The target was the gliding motility lipoprotein GldH from Bacteroidales.

Target sequence: MKRMVSMKLRTTLLTGLTVILFAACDGRVVYDENKKVDSEKWDMNDKLFYEVDIRDTAAKYKVAVNVRNSTDYPYSNVYFFMNTILPDGSLTRRDTIECYLAYPDGTWKGKGSSKIKDNRFWIAKNVRFEQKGRYVFELYQATSDTLLKGIMDVGLHIEYQN

Starting nanobody (VHH) sequence: QVQLQESGGGLVQAGGSLRLSCAASGSISDFYLVGWYRQAPGKQRELVAHSIYDVLTYYADSVKGRFTISRDNAKNTVYLQMNSLKPEDTAVYYCNAKRADDEGLRIDYWGQGTQVTVSS

Computed backbone of the complex, before any changes:
């Protein structure tokens, strides 16, 4: 009975330690969320929403888009549209973002397995958020294909910039 | 040219419930945001709730857990269900809807307001 309890306590401690260590190591990161898309048919009307709470309006931030692509992706680049709904409910202008997933010779820039590549594209630096509160980032594919194949995950990453 | 008309306000005792409706004269399905604001006498207008593309909702802390925003795009109507009402909820309630045109110009639509009075 005591030995089984000790084994369970060890597992619980390892799980608890992992959680604590993860939270302590990410103090610079404000937001990092990745969302799956239908990699066989990401519809241009299927928008992704990222809800970010900003409390420090004096700080500077940098913003990245994370992209996981299949090596079956047929293009060297991917386009996104991005809007932001501010805490006061107003909408920013729509920005077009171009991300190069491959070099001109066709080799993938991303890191990972032979079939799946992970990328981070810094899209804005030295950014200040002038309103305190909830920002909703809206992101969707802007490639000419109505149904885009080969994109698996798309994420938003925001961190402090010194 | 969308017009918004609120209804469902009135006098209610503390602890009671009301459901506000906001009827739009045109389609609301392509509005990126619909919401409710309120203004008590002598106070600034304050946000009560937002609904963003029917995907995300936001509530002011003072109403969270008591109020629910919803919309019915087939009826072009926005609702605010108000439960467990308090005298502090007494205000004129305004419906708001926001659209962007093809060039990104923001367009706000506001209703004329409906009075909610909560007696103790």
């Amino acid at each position: 009975m005591k030995r089984m309890v000790s084994m369970k306590l060890r597992t619980t401690l390892l799980t608890g330690l992992t959680v604590i260590l993860f939270a302590a190591c990410d103090g610079r990161v404000v937001y990092d969320e990745n969302k799956k898309v239908d990699s066989e048919k990401w519809d241009m009307n299927d928008k992704l929403f990222y809800e970010v709470d900003i409390r420090d309006t004096a700080a500077k931030y940098k913003v990245a888009v994370n992209v996981r692509n299949s090596t079956d992706y047929p293009y060297s680049n991917v386009y996104f549209f991005m809007n932001t709904i501010l805490p006061d409910g107003s909408l920013t202008r729509r920005d077009t973002i171009e991300c190069y997933l491959a070099y001109p010779d066709g080799t993938w820039k991303g890191k990972g397995s032979s079939k799946i590549k992970d990328n981070r594209f810094w899209i804005a630096k030295n950014v200040r958020f002038e309103q305190k509160g909830r920002y909703v980032f809206e992101l969707y594919q802007a490639t000419s294909d109505t149904l885009l194949k080969g994109i698996m995950d798309v994420g938003l990453h925001i961190e402090y910039q010194n | 040219q969308v017009q918004l008309q609120e209804s469902g306000g009135g006098l209610v005792q503390a602890g009671g419930s009301l459901r506000l409706s906001c009827a739009a004269s045109g389609s609301i399905s392509d509005f990126y945001l619909v919401g409710w604001y309120r203004q008590a006498p002598g106070k600034q207008r304050e946000l009560v709730a937002h609904s963003i593309y029917d995907v995300l909702t936001y509530y002011a802390d003072s109403v969270k857990g008591r109020f629910t925003i919803s919309r019915d795009n087939a009826k072009n109507t926005v609702y605010l269900q108000m439960n467990s009402l308090k005298p502090e909820d007494t205000a004129v309630y305004y419906c708001n809807a926001k659209r962007a045109d093809d060039e990104g110009l923001r367009i706000d639509y506001w209703g004329q307001g409906t009075q909610v009075t909560v007696s103790s």

All structures and effects on binding were computed, not measured, and may be mistaken.

The first step substituted Y to W at position 53, in the binder's CDR2 (numbering runs sequentially along each chain). The tyrosine lay against F49, on a strand of the target. The variant ranked far lower than the starting design and could not be placed on the target with confidence. The larger indole may have been hard to accommodate beside F49.

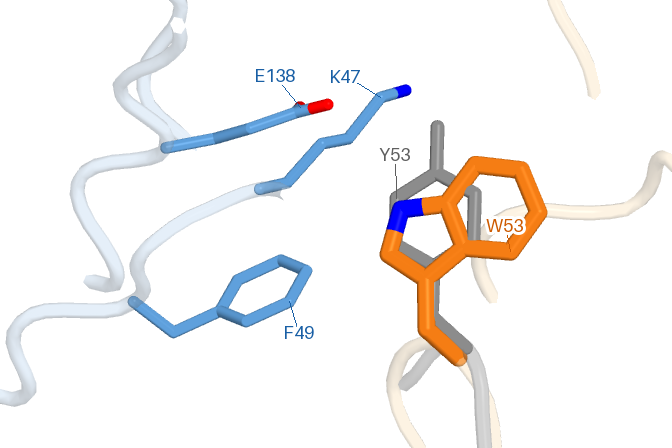
Y to W at position 53, overlaid on the earlier design's pose, with the old side chain gray, the new one orange and target K47, F49 and E138 blue. Here and below, any dashes link polar atoms that lie close in one sampled model; the description keeps to bonds found in a majority of the models.

The second step tried Y to F at position 53, removing the hydroxyl from the ring that touched target F49. This was predicted to be deleterious. No reliable binding mode emerged, suggesting that an aromatic ring alone was insufficient and that the polar tip contributed.

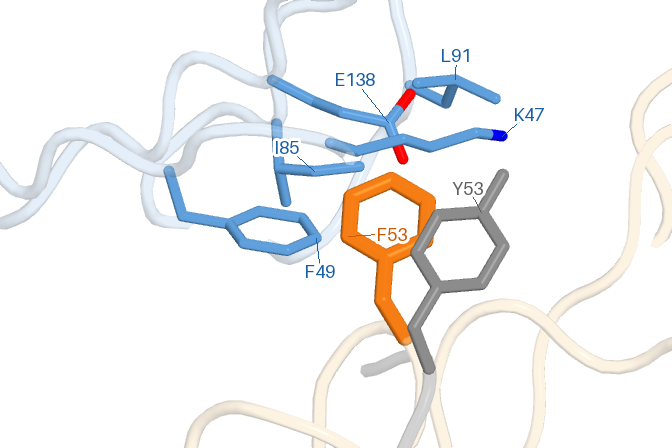
Y to F at position 53, with target K47, F49, I85, L91 and E138.

Next, Y to K at position 53 exchanged the ring beside target F49 for a flexible, positively charged chain. The variant was inferior by the score, leaving the starting design as the current lead. Its placement was uncertain, and lysine apparently could not replace what tyrosine supplied.

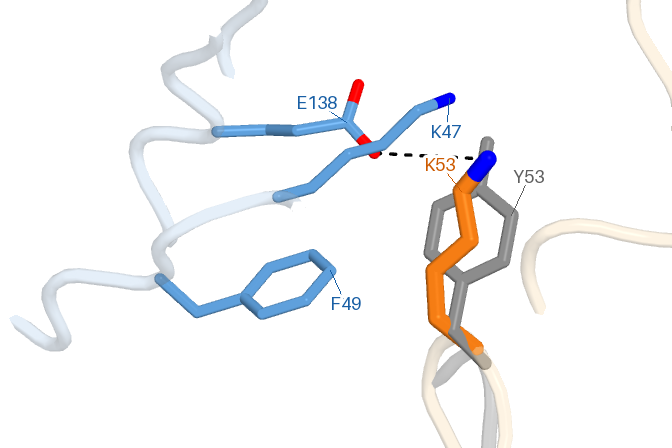
Y to K at position 53, near target K47, F49 and E138.

Binder V55 also rested on target F49, and the following step made V to I at position 55. It ranked higher and became the current lead. Isoleucine kept the contact, and its extra carbon plausibly covered the aromatic ring better. Elsewhere, binder D102 gained packing and a salt bridge with target R94, while binder I52 lost touch with target V136, so the benefit may not have been purely local.

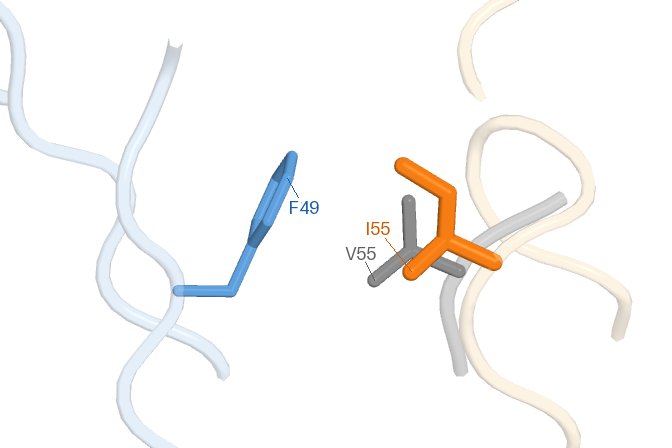
V to I at position 55, beside target F49.

Two CDR2 substitutions then came together, I to Y at position 52 and L to H at position 56. The isoleucine had touched target I85, and the leucine target F49, E51 and V136. The pair was expected to hurt badly. No dependable complex was obtained. Bulkier or more polar rings may have suited this largely hydrophobic surface poorly, though neither substitution could be blamed individually.

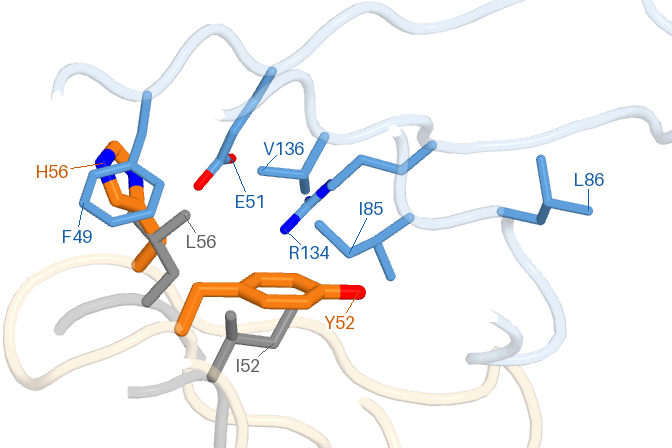
I to Y at position 52 and L to H at position 56, with target F49, E51, I85 and V136.

In CDR3, R to P at position 106 replaced an arginine that leaned on target L91 and hydrogen-bonded to the backbone of target L91 and T92. The result ranked lower than the current lead. Proline only grazed L91. Despite some new contacts elsewhere, binder Y32 lost its hydrogen bonds to the target backbone and binder L56 left target F49. Proline cannot donate hydrogen bonds and restricts loop shape, either of which could account for the decline.

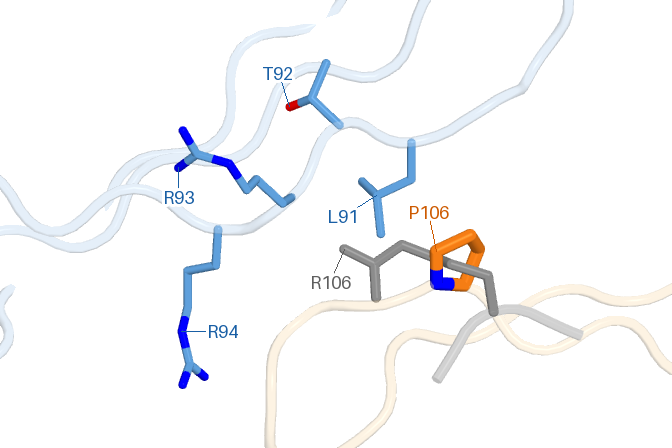
R to P at position 106, alongside target L91, T92, R93 and R94.

Another CDR3 step, A to W at position 100, enlarged a residue that only brushed target L91. The prediction was strongly deleterious. The variant had no trustworthy docked position, perhaps because tryptophan needed more room than the neighboring target loop allowed.

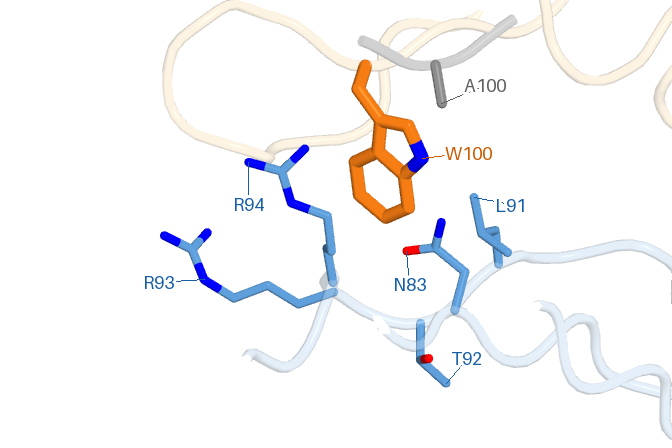
A to W at position 100, with target N83 and L91 through R94.

In CDR1, Y to F at position 32 altered a tyrosine that contacted target I85 and L91 and hydrogen-bonded to the backbone of target G89 and L91. This variant was far inferior by the score, and its orientation on the target was unresolved. One reading is that a large ring was acceptable here only when a hydroxyl tied it to the target backbone.

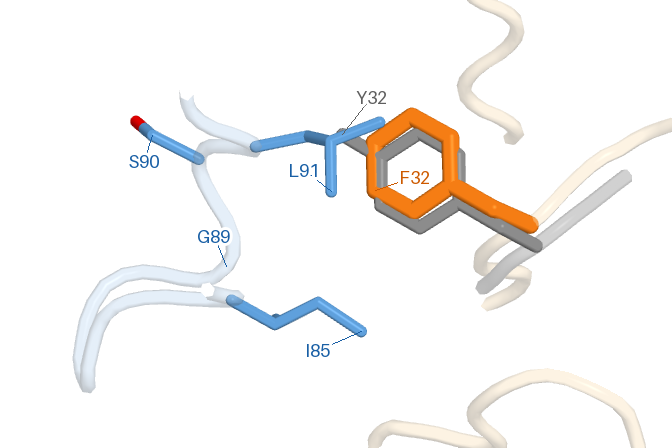
Y to F at position 32, near target I85, G89, S90 and L91.

The next substitution, L to Q at position 56, put an amide where leucine had met target F49, E51 and V136. It was expected to hurt. Glutamine formed a hydrogen bond to E51 but gave up the packing. Binder Y32 also lost its bonds to the target backbone, and binder Y58 its contact with target R134. The new polar bond probably did not repay the lost hydrophobic coverage.

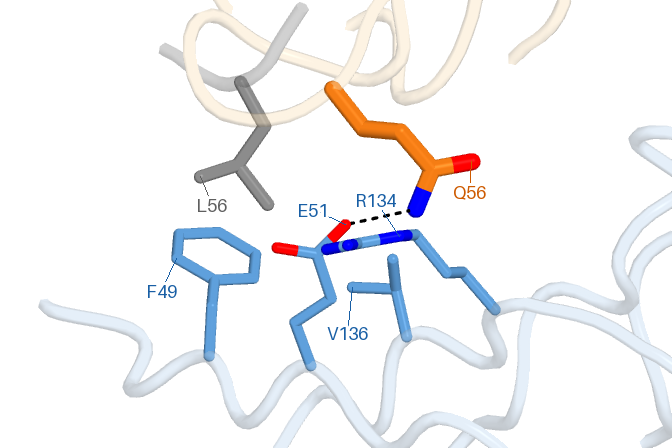
L to Q at position 56, with target F49, E51, R134 and V136.

Y to F at position 32 then returned, combined with L to R at position 105 in CDR3. The tyrosine engaged target I85, G89 and L91, whereas the leucine had no consistent partner. The combination ranked far lower and gave no credible binding mode. Because F32 alone had fared similarly, this step revealed little about arginine at position 105.

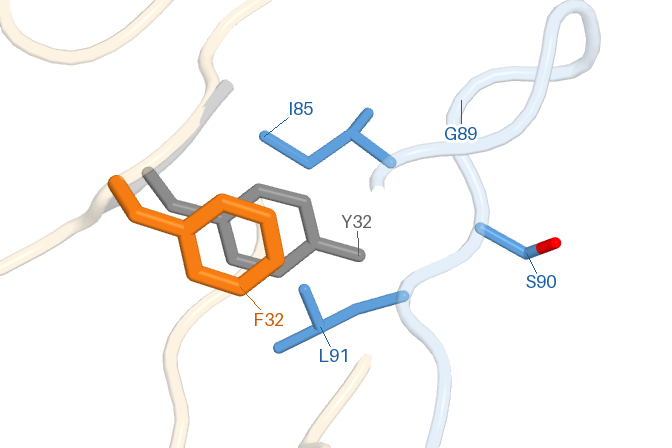
Y to F at position 32 in the double variant, with target I85, G89, S90 and L91.

D to N at position 102 neutralized the CDR3 aspartate that lay against target R94 and formed a salt bridge with it. The change was predicted to be deleterious. Asparagine held no lasting contact with the target. Since the two side chains are nearly the same size, the missing charge was the likely cause.

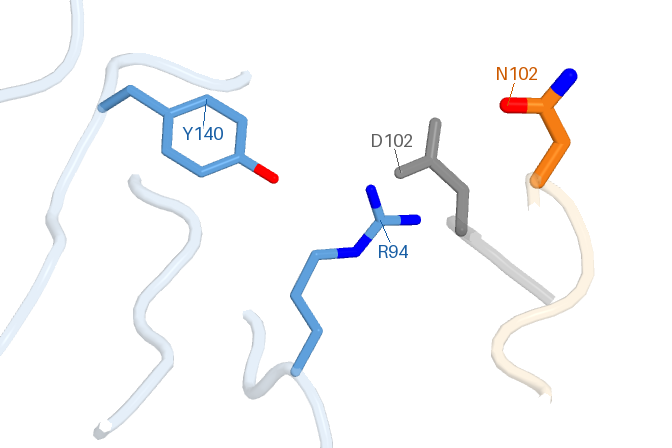
D to N at position 102, near target R94 and Y140.

D to E at position 102 instead kept the charge that paired with target R94 and lengthened the side chain by one carbon. It too ranked lower than the current lead. Glutamate made only glancing contact with R94, and binder R106 lost its hydrogen bond to the backbone of target T92. The salt bridge seemed to depend on geometry as well as charge.

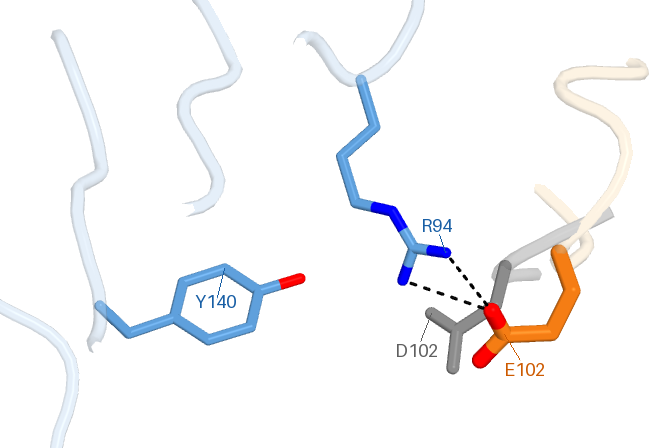
D to E at position 102, near target R94 and Y140.

The following step combined Y to L at position 53 with Y to F at position 58. In the current lead, Y53 hydrogen-bonded to target K47 and touched target F49 and E138, while Y58 rested against target R134. By the score, the pair was far inferior. It could not be positioned reliably. Both substitutions removed a hydroxyl near charged target residues, a possible cost, but their effects could not be separated.

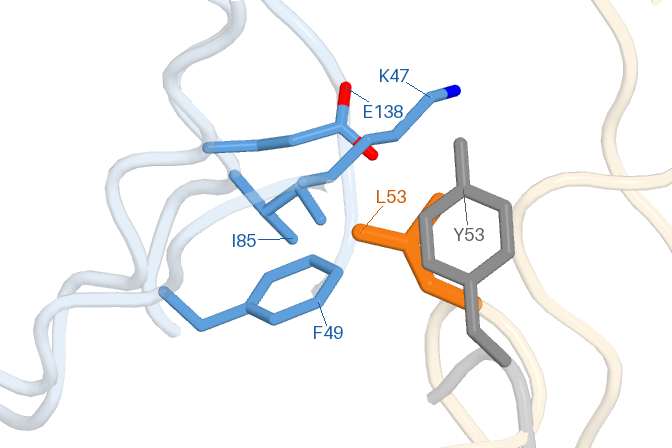
Y to L at position 53, with target K47, F49, I85 and E138.

Y to V at position 32 put a small, branched side chain in place of the tyrosine that contacted target I85 and L91 and bonded to the backbone of target G89 and L91. This was predicted to be beneficial, and the variant became the current lead. Valine kept the L91 contact, and the binder shifted on the target. Binder L33 moved from target G89 to I85, binder L47 reached target D88, and binder I52 met target F49, while binder L56 and K98 left target V136 and G89, respectively. Removing the ring may have permitted a new fit, whereas phenylalanine had kept the bulk without the hydrogen bonds.

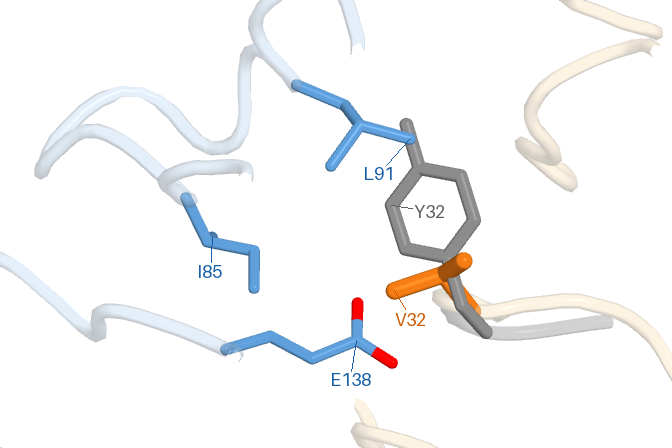
Y to V at position 32, with the earlier binder overlaid on the new pose and target I85, L91 and E138 shown.

On this background came A to V at position 100, where alanine scarcely reached target L91 and R94. The variant ranked higher and was carried forward. Valine settled against R94, and binder V32 gained contact with target I85. A modest hydrophobic enlargement apparently filled available space. Tryptophan may have been too large, although it had been tried before the binder shifted.

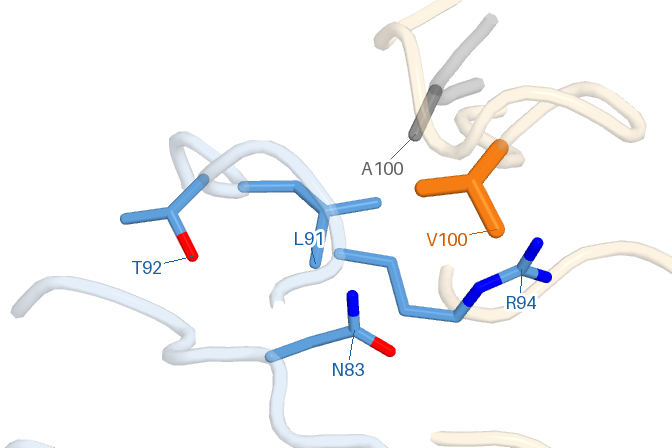
A to V at position 100, with target N83, L91, T92 and R94.

The next step joined Y to R at position 53 with L to E at position 105. The tyrosine now lay against target K47 and F49 and hydrogen-bonded to target E138, while the leucine just skimmed target R93. Together the substitutions were expected to help, and both entered the current lead. Binder R53 retained F49 and formed a salt bridge with E138, despite sitting near the positive K47, and binder E105 formed another with R93. The backbone of binder E103 bonded to R93, and binder R106 gained packing with target T92 and R93, although binder V32 lost target I85. Charge complementarity was the likely reason, but neither substitution could be credited alone. Nor was positive charge at position 53 evidently sufficient, given the result for lysine in the starting design.

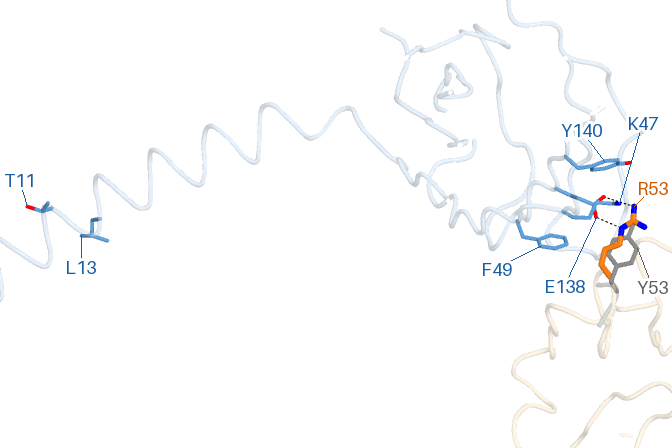
Y to R at position 53, with target K47, F49, E138 and Y140.

R to S at position 53 was then paired with D to R at position 101. The outgoing arginine touched target F49 and bridged to target E138, while the aspartate bonded through its backbone to target R94. This variant ranked far lower, and the current lead stood. Serine still touched F49 and hydrogen-bonded to E138, but the salt bridge was gone. Binder R101 hardly met R94, and binder R106 lost its packing with target R93. Either the lost charge pair or a new positive charge near the target's arginines could have been responsible.

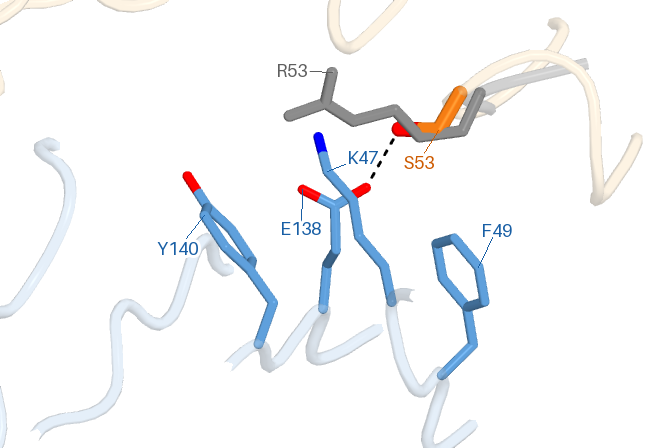
R to S at position 53, with target K47, F49, E138 and Y140.

The best design overall carried Y to V at position 32, Y to R at position 53, V to I at position 55, A to V at position 100 and L to E at position 105. It ranked far higher than the starting design, and its interface was predicted with confidence.

Final sequence: QVQLQESGGGLVQAGGSLRLSCAASGSISDFVLVGWYRQAPGKQRELVAHSIRDILTYYADSVKGRFTISRDNAKNTVYLQMNSLKPEDTAVYYCNAKRVDDEGERIDYWGQGTQVTVSS

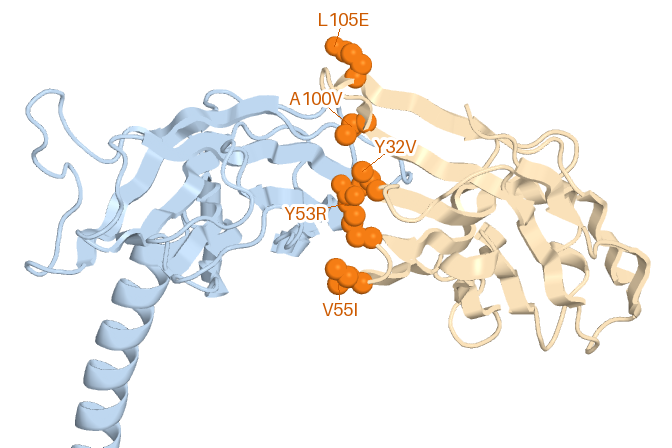
The whole final complex, with the target pale blue, the binder pale orange and the side chains that differ from the start as orange spheres.

The predictions favored a binder that covered two parts of GldH. On the strands, target F49 was best met by aliphatic side chains at binder positions 52, 55 and 56, with binder L33 on target I85. Binder position 53 appeared to need both contact with F49 and a well-placed polar tip, supplied by tyrosine or, in company with E105, by an arginine paired with target E138.

Along the target loop from D88 to R94, the predictions favored compact hydrophobic residues, with binder V32 on L91 and binder V100 on R94, and an acidic CDR3 facing R93 and R94. Binder E105 paired with R93, the backbone of binder residues 101 to 104 hydrogen-bonded to these arginines, and binder R106 lay along L91 to R93. Aspartate was preferred at position 102 when tested, although its salt bridge did not persist in the final model. Framework residues Y37 and L47 held the D88 end of the target loop.

The predictions disfavored tryptophan at binder positions 53 and 100, phenylalanine at 32 and 53, lysine at 53, glutamine at 56, asparagine or glutamate at 102, and proline at 106. What they favored for this target was modest hydrophobic filling, bordered by charges placed to meet their opposites.